Researcher: The target is a bacterial acylphosphatase: MDDSQERQQWAQVHVRVDGRVQGVGFRWFTRERALTLGLTGYVRNLPDGAVETVAEGPTAALDEFVSHVHHGPPMSRVLSCQASTPVPPTGEYDDFDIRH
The starting design is an 87-residue minibinder: SEEEAVQKIVDEFEEVNDKVVEARENAKSLDELEAAKKLLNNLKPYRKKLLKAIKEDKKYEGRIYIALDKGQDETDDAFDEQKAKLQ

This is the structural model for those sequences.
């Protein structure tokens, strides 16, 4: 039951992860997973110790991306992964960057 | 061995990163700071090799992503902060 029109429906999600998530390679892990899935957006460390990521793309790819982020890189310990309800894409991202 | 080759690239990346940090912190002029900032380009070939190594075998990804994260901390913000001190 794969409908290419439904699989081409694009969205934006915002994800915040808390735990031991900074200093463990989370930003590069997130970037590489997003690029493999064809997503655009960004990831950054937050001043309070969390990691924030925003991704745009097909909803199926976004679901897989959020699952990867919830798991995290090997040396991380994700205690909370809060993903927003998907919203319409802005189209403002043309790559997936690590930001400040 | 393959692990030894990966670890060598990690070590060299971290050595280059340490030299960038040292050059930035020791810069006493805007010219020296700009020279230190150009050293960031020396990280690029190692970053490529490390990312390729992850695609070939995921067991190294933890140590590689940690090293890459350390290099990311030497972004424009660290250099802008040092530039402000010199002005």
């Amino acid at each position: 039951m794969d409908d290419s029109q439904e699989r081409q429906q694009w969205a934006q999600v915002h994800v915040r992860v808390d735990g031991r998530v900074q200093g463990v390679g989370f930003r590069w892990f997130t970037r590489e997973r997003a690029l493999t899935l064809g997503l655009t957006g960004y990831v950054r460390n937050l001043p309070d110790g969390a990691v924030e990521t925003v991704a745009e793309g097909p909803t199926a790819a976004l679901d897989e991306f959020v699952s990867h982020v919830h798991h995290g890189p090997p040396m991380s310990r994700v205690l909370s992964c809060q993903a927003s309800t998907p919203v319409p894409p802005t189209g403002e991202y043309d790559d997936f960057d690590i930001r400040h | 061995s393959e692990e030894e080759a990966v670890q060598k690239i990690v070590d060299e990346f971290e050595e280059v990163n340490d030299k960038v940090v040292e050059a930035r912190e020791n810069a006493k002029s805007l010219d020296e700071l700009e020279a230190a900032k150009k050293l960031l380009n020396n990280l690029k070939p190692y970053r490529k090799k490390l990312l390729k190594a992850i695609k070939e075998d995921k067991k190294y990804e933890g140590r590689i992503y940690i090293a890459l994260d350390k290099g990311q901390d030497e972004t424009d913000d660290a250099f802008d902060e040092q530039k402000a001190k010199l002005q």
Where do they meet?

Modeller: Mainly along a target helix bearing Arg27, Trp28, Phe29, Glu32 and Arg33, flanked by loops holding Gly23, Val24, Gly25, Pro74, Met75, Ile98 and His100. The binder's third helix makes most of the contacts. All structures and outcomes here are computed, with no experimental check.

Researcher: What about lysine in place of Leu51 and glutamate in place of Asp77?

Modeller: Leu51, on the binder's second helix, rests against the target's Trp28 and Glu32, while Asp77, on the third, hydrogen-bonds to the target's His100. The mutant ranks worse. Glutamate keeps that bond, but lysine loses Glu32 and several other contacts disappear. Leucine may suit the edge of Trp28 better, though either mutation could be responsible.

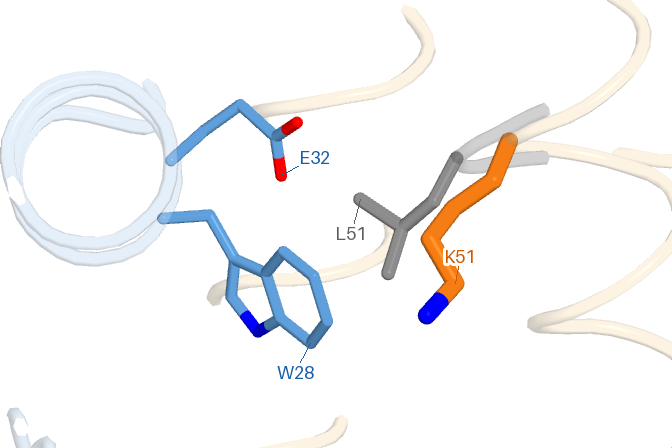
Lysine in place of Leu51 near Trp28 and Glu32, with the old side chain gray, the new orange and target residues blue. Only one of the repeated predictions is pictured each time, with dashes for its possible hydrogen bonds; only those that persist from model to model count as bonds in the text.

Researcher: Arginine in place of Glu61, with glutamate in place of Asp69?

Modeller: Both are on the third helix. Glu61 forms a salt bridge with the target's Arg33 and touches Pro74. Asp69 pairs with the target's Arg27 and hydrogen-bonds to the Gly25 backbone. This is a far poorer predicted binder, with no reliable placement. Repulsion between the new arginine and Arg33 may contribute.

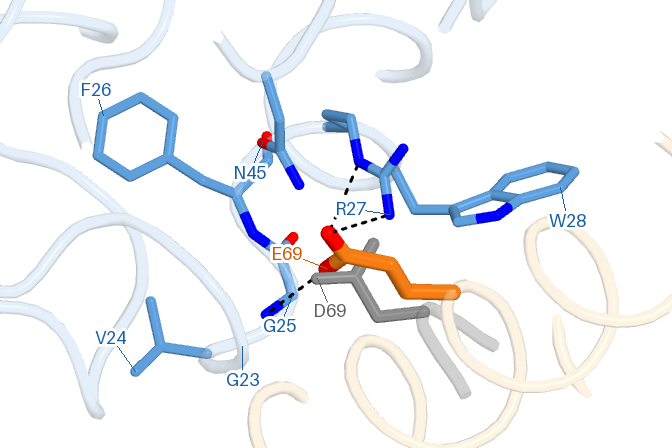
Glutamate in place of Asp69, with target residues Gly23 to Trp28.

Researcher: Asparagine in place of Asp57 and serine in place of Asp77?

Modeller: Asp57 sits in a binder loop without lasting target contact, and Asp77 bonds to His100. The mutant comes out ahead in the prediction and becomes the running best. Asn57 stays clear and Ser77 only grazes His100. However, the binder's Asp76 gains a salt bridge to the target's Arg27, Gln72 meets Trp28, and Asp69 bonds to the Gly23 backbone. The helix may settle more favorably, and the Asp77 bond appears dispensable.

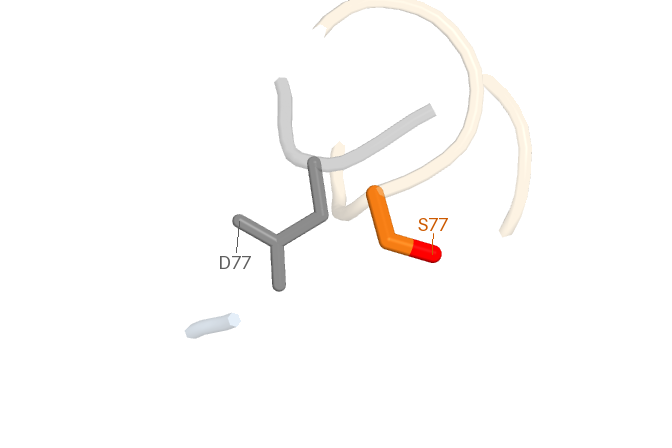
Serine in place of Asp77, with the old binder laid onto the new pose and no target residue close enough to draw.

Researcher: Valine in place of Asp69 and threonine in place of Ser77?

Modeller: Asp69 engages the target's Gly23, Gly25 and Arg27, whereas Ser77 hardly reaches His100. The mutant is much less likely to bind, by the model, and its position is uncertain. Valine can form neither a salt bridge nor side-chain hydrogen bonds, making it the likelier cause.

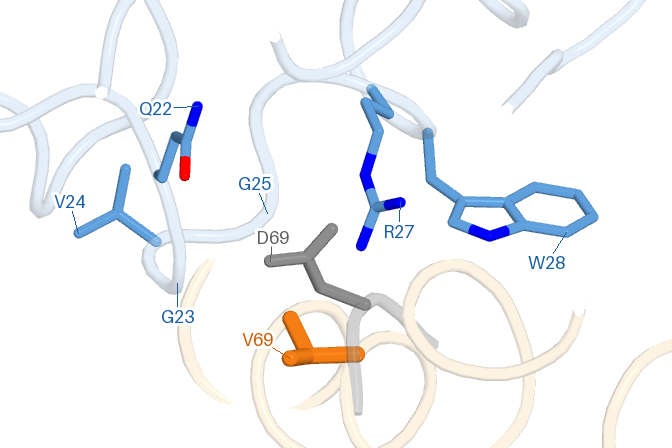
Valine in place of Asp69, laid onto the earlier pose near the target's Gly23, Gly25 and Arg27.

Researcher: Serine in place of Ile66, with glutamate in place of Asp69?

Modeller: Ile66, on the third helix, nestles against the target's Val24 and Met75, close to where Asp69 holds Arg27. The mutant ranks far worse. Glutamate retains the salt bridge, but serine only brushes Val24 and Met75. A small polar side chain probably covers this hydrophobic patch poorly.

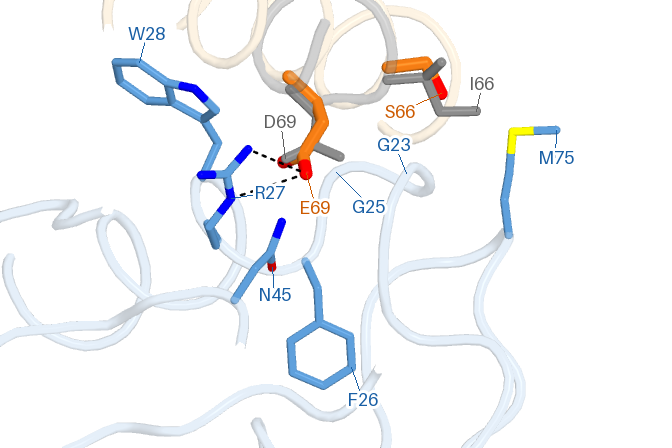
Serine in place of Ile66 and glutamate in place of Asp69, near the target's Gly25, Arg27 and Met75.

Researcher: Isoleucine in place of Leu51 and glutamate in place of Asp76?

Modeller: Leu51 touches the target's Trp28 and Glu32. Asp76, on the third helix, pairs with Arg27 and touches His100. This comes out behind in the prediction. Isoleucine loses Glu32, and the longer glutamate trades the salt bridge for a hydrogen bond to His100. Either loss could matter.

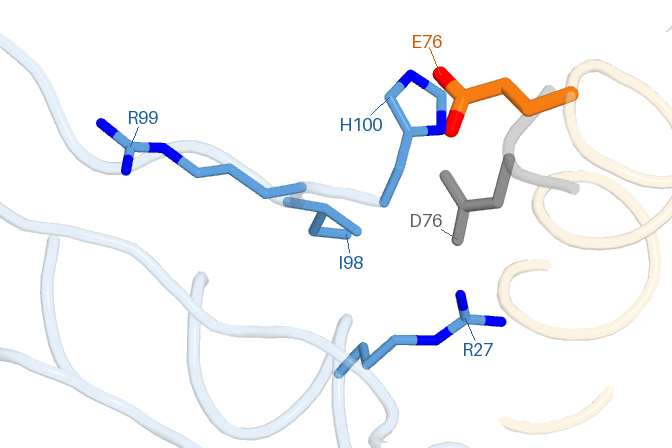
Glutamate in place of Asp76, near the target's Arg27, Ile98 and His100.

Researcher: Glutamate in place of Lys19 and methionine in place of Glu61?

Modeller: Lys19, on the first helix, has no lasting target contact, while Glu61 pairs with Arg33. The result is a poorer predicted binder. Methionine still touches the target's Pro74, but the salt bridge goes, along with the hydrogen bond from the binder's Tyr65 to Arg33. The acid may help hold Arg33 in position.

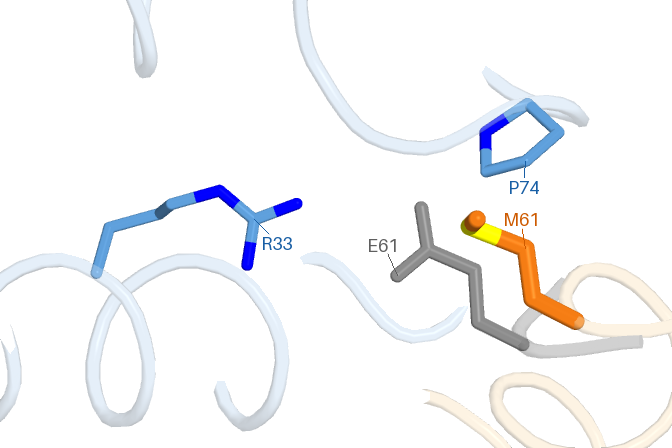
Methionine in place of Glu61, beside the target's Arg33 and Pro74.

Researcher: Glutamate in place of both Lys58 and Asp76?

Modeller: Lys58, on the third helix, lies near the target's similarly charged Arg33, and Asp76 pairs with Arg27. The mutant ranks worse. Glu58 finds no lasting partner, Glu76 again favors His100 over Arg27, and the binder's Asp69 loses hydrogen bonds. Those losses seem to outweigh any relief from repulsion.

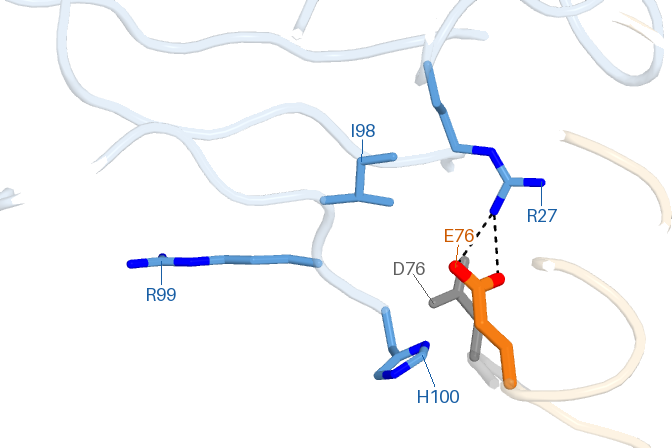
Glutamate in place of Asp76, with the target's Arg27, Arg99 and His100.

Researcher: Phenylalanine in place of Tyr65 and glutamine in place of Asp69?

Modeller: Tyr65 lies against the target's Gly25, Trp28 and Phe29 and hydrogen-bonds to Arg33, while Asp69 holds Arg27. By the model, the mutant is far less likely to bind, and no dependable pose emerges. Losing a hydroxyl and a charge together plausibly loosens the hold on both arginines.

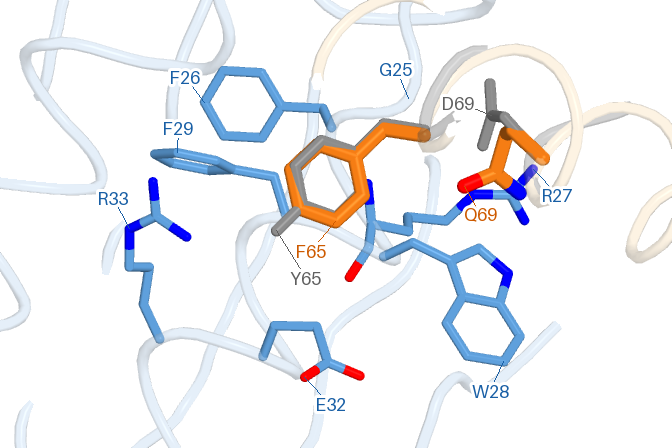
Phenylalanine in place of Tyr65 and glutamine in place of Asp69, near the target's Arg27, Trp28, Phe29 and Arg33.

Researcher: Aspartate in place of Gln72 and glutamate in place of Asp76?

Modeller: Gln72, on the third helix, touches the target's Arg27 and Ile98 and hydrogen-bonds to Trp28. Asp76 pairs with Arg27. The prediction puts this mutant behind. Asp72 keeps the Trp28 bond and meets His100 but leaves Arg27 and Ile98, and Glu76 lacks the salt bridge. Reach may matter at both positions.

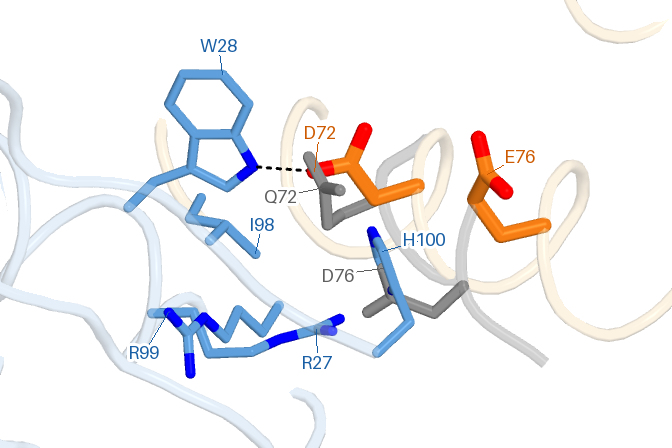
Aspartate in place of Gln72 and glutamate in place of Asp76, near the target's Arg27, Trp28, Ile98 and His100.

Researcher: Glutamine in place of Glu61 and leucine in place of Gly62?

Modeller: Glu61 pairs with the target's Arg33, and neighboring Gly62 just skims Pro74. The mutant ranks far worse and cannot be placed with confidence. Glutamine removes the charge, and leucine may crowd the Pro74 loop.

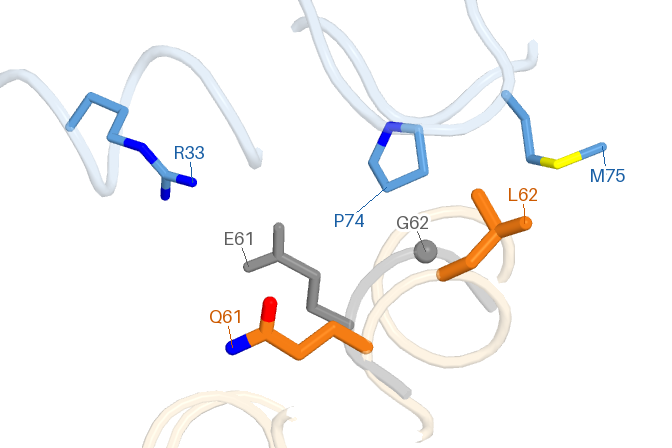
Glutamine in place of Glu61 and leucine in place of Gly62, laid onto the earlier pose near the target's Arg33, Pro74 and Met75.

Researcher: Isoleucine in place of Leu30 and aspartate in place of Gln72?

Modeller: Leu30, on the second helix, has no lasting target contact, while Gln72 spans Arg27, Trp28 and Ile98. This is a much poorer predicted binder. Asp72 again loses Arg27 and Ile98, and the binder's Leu68 loses its backbone hydrogen bond to Trp28. Aspartate may be too short, though Ile30 could also disturb the binder's fold.

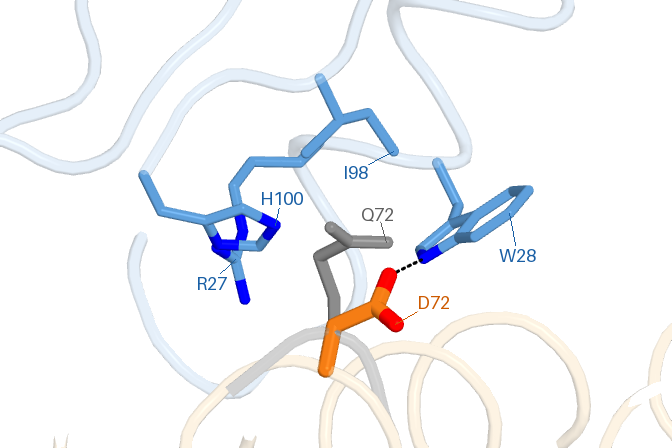
Aspartate in place of Gln72, among the target's Arg27, Trp28, Ile98 and His100.

Researcher: Methionine in place of the binder's Arg24 and lysine in place of its Asp31?

Modeller: They sit on the first and second helices, neither in lasting contact with the target. The mutant comes out far ahead in the prediction and becomes the running best. The new residues also stay clear. The binder's Asp80 gains a hydrogen bond to the target's His100, and Tyr65 touches Glu32, but other contacts vanish. The contacts do not explain so large a gain.

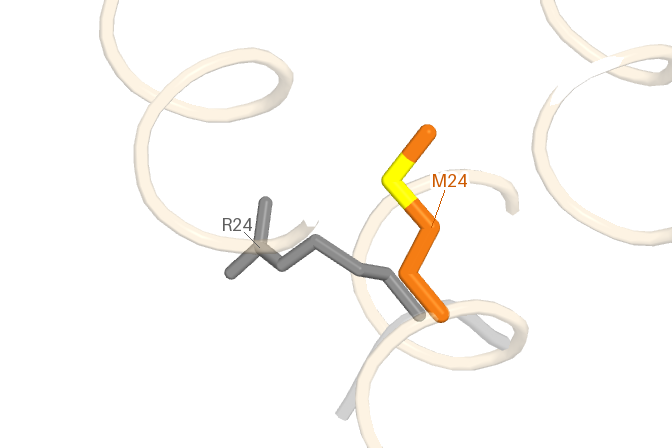
Methionine in place of Arg24, with the old binder laid onto the new pose and no target residue close enough to draw.

Researcher: Glutamate in place of Asp69 and threonine in place of Ala78?

Modeller: Asp69 holds the target's Arg27 and Gly25 backbone, while Ala78, on the third helix, makes no lasting contact. The mutant ranks about the same and is not kept. Glutamate preserves the salt bridge and bonds to the backbone of Val24, Gly25 and Phe26. Either acid seems to fit here, suggesting that the accompanying mutations drove the earlier setbacks with Glu69.

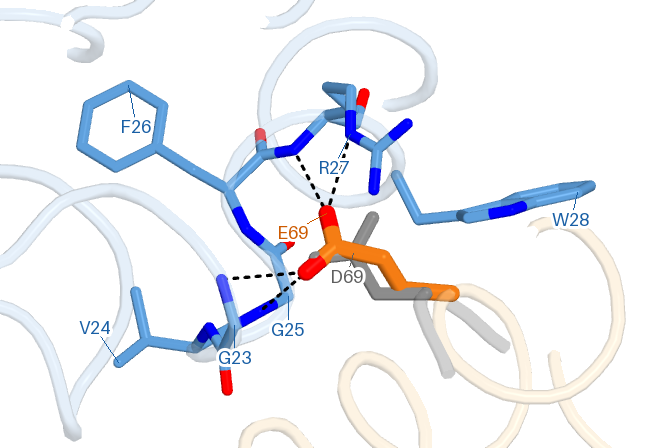
Glutamate in place of Asp69, beside the target's Val24, Gly25, Phe26 and Arg27.

Researcher: Glutamine in place of Glu61 and asparagine in place of Asp80?

Modeller: Glu61 pairs with the target's Arg33, and Asp80, on the third helix, bonds to His100. The mutant is less likely to bind, by the model. Asparagine keeps its hydrogen bond, but glutamine loses the salt bridge and scarcely touches Pro74. This again suggests that Arg33 favors an acidic partner.

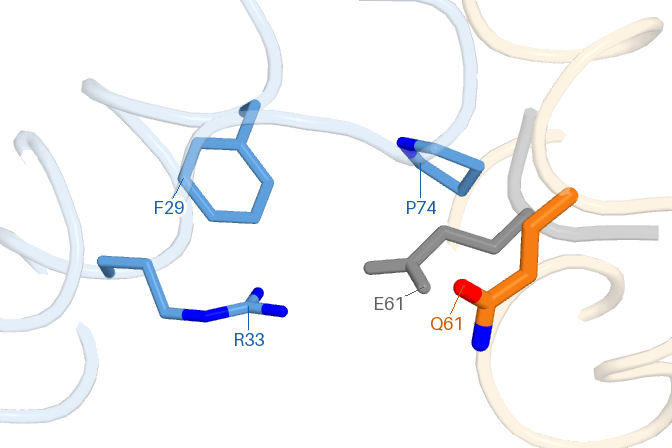
Glutamine in place of Glu61, near the target's Phe29, Arg33 and Pro74.

Researcher: Threonine in place of Ile66, with glutamate in place of Asp69?

Modeller: Ile66 covers the target's Val24 and Met75, and Asp69 holds Arg27. The mutant ranks far worse. Glutamate keeps the salt bridge and bonds to the target backbone, but threonine only grazes the patch. Since Glu69 appears tolerated on this running best, the lost hydrophobic bulk is the likely cause.

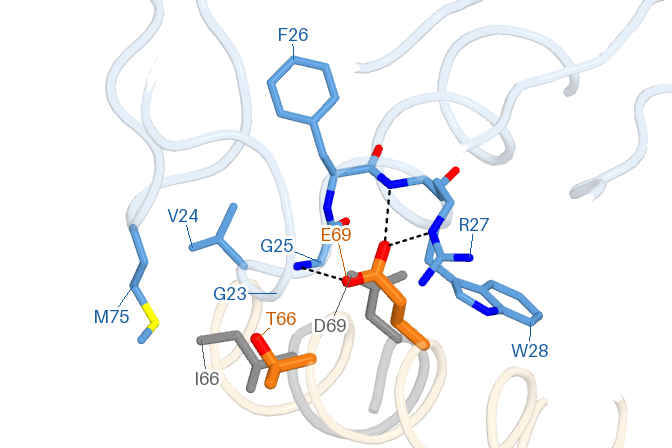
Threonine in place of Ile66 and glutamate in place of Asp69, near the target's Val24, Gly25, Arg27 and Met75.

Researcher: Which design is best overall?

Modeller: The one carrying Met24, Lys31, Asn57 and Ser77. It ranks far better than the start, and its predicted interface is confident. Its sequence is: SEEEAVQKIVDEFEEVNDKVVEAMENAKSLKELEAAKKLLNNLKPYRKKLLKAIKENKKYEGRIYIALDKGQDETDSAFDEQKAKLQ

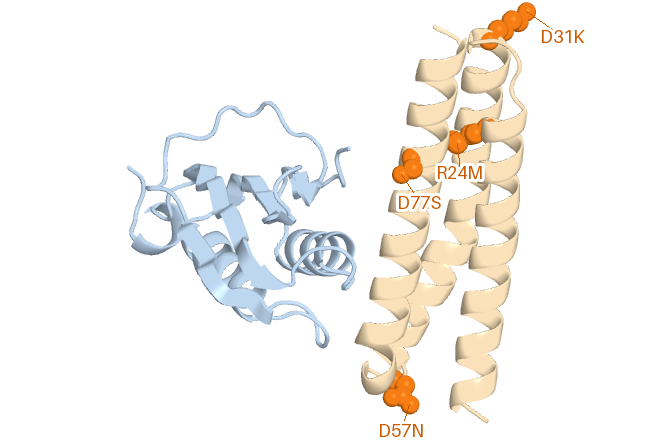
The final complex, with the target pale blue, the binder pale orange and side chains that differ from the start as orange spheres.

Researcher: What does this target want from a binder?

Modeller: The predictions favor one helix presenting acids to the target's arginines: binder Glu61 for Arg33, and Asp73 with aspartate or glutamate at 69 for Arg27. The acid at 69 also meets the target backbone around Gly25. Between the arginines, the binder's aromatic Tyr65 covers Trp28 and Phe29, Leu68 adjoins Trp28, and hydrophobic Ile66 covers Val24 and Met75. Further along, binder Gln72 reaches Ile98, while Asp76 and Asp80 bond to His100.

Because the mutations come in pairs, individual effects remain inferences. Still, the predictions argue against removing the acid at binder position 61 or 69 and against small polar residues at 66. More tentatively, they disfavor replacing Leu51, adding bulk at 62, shortening Gln72 or lengthening Asp76.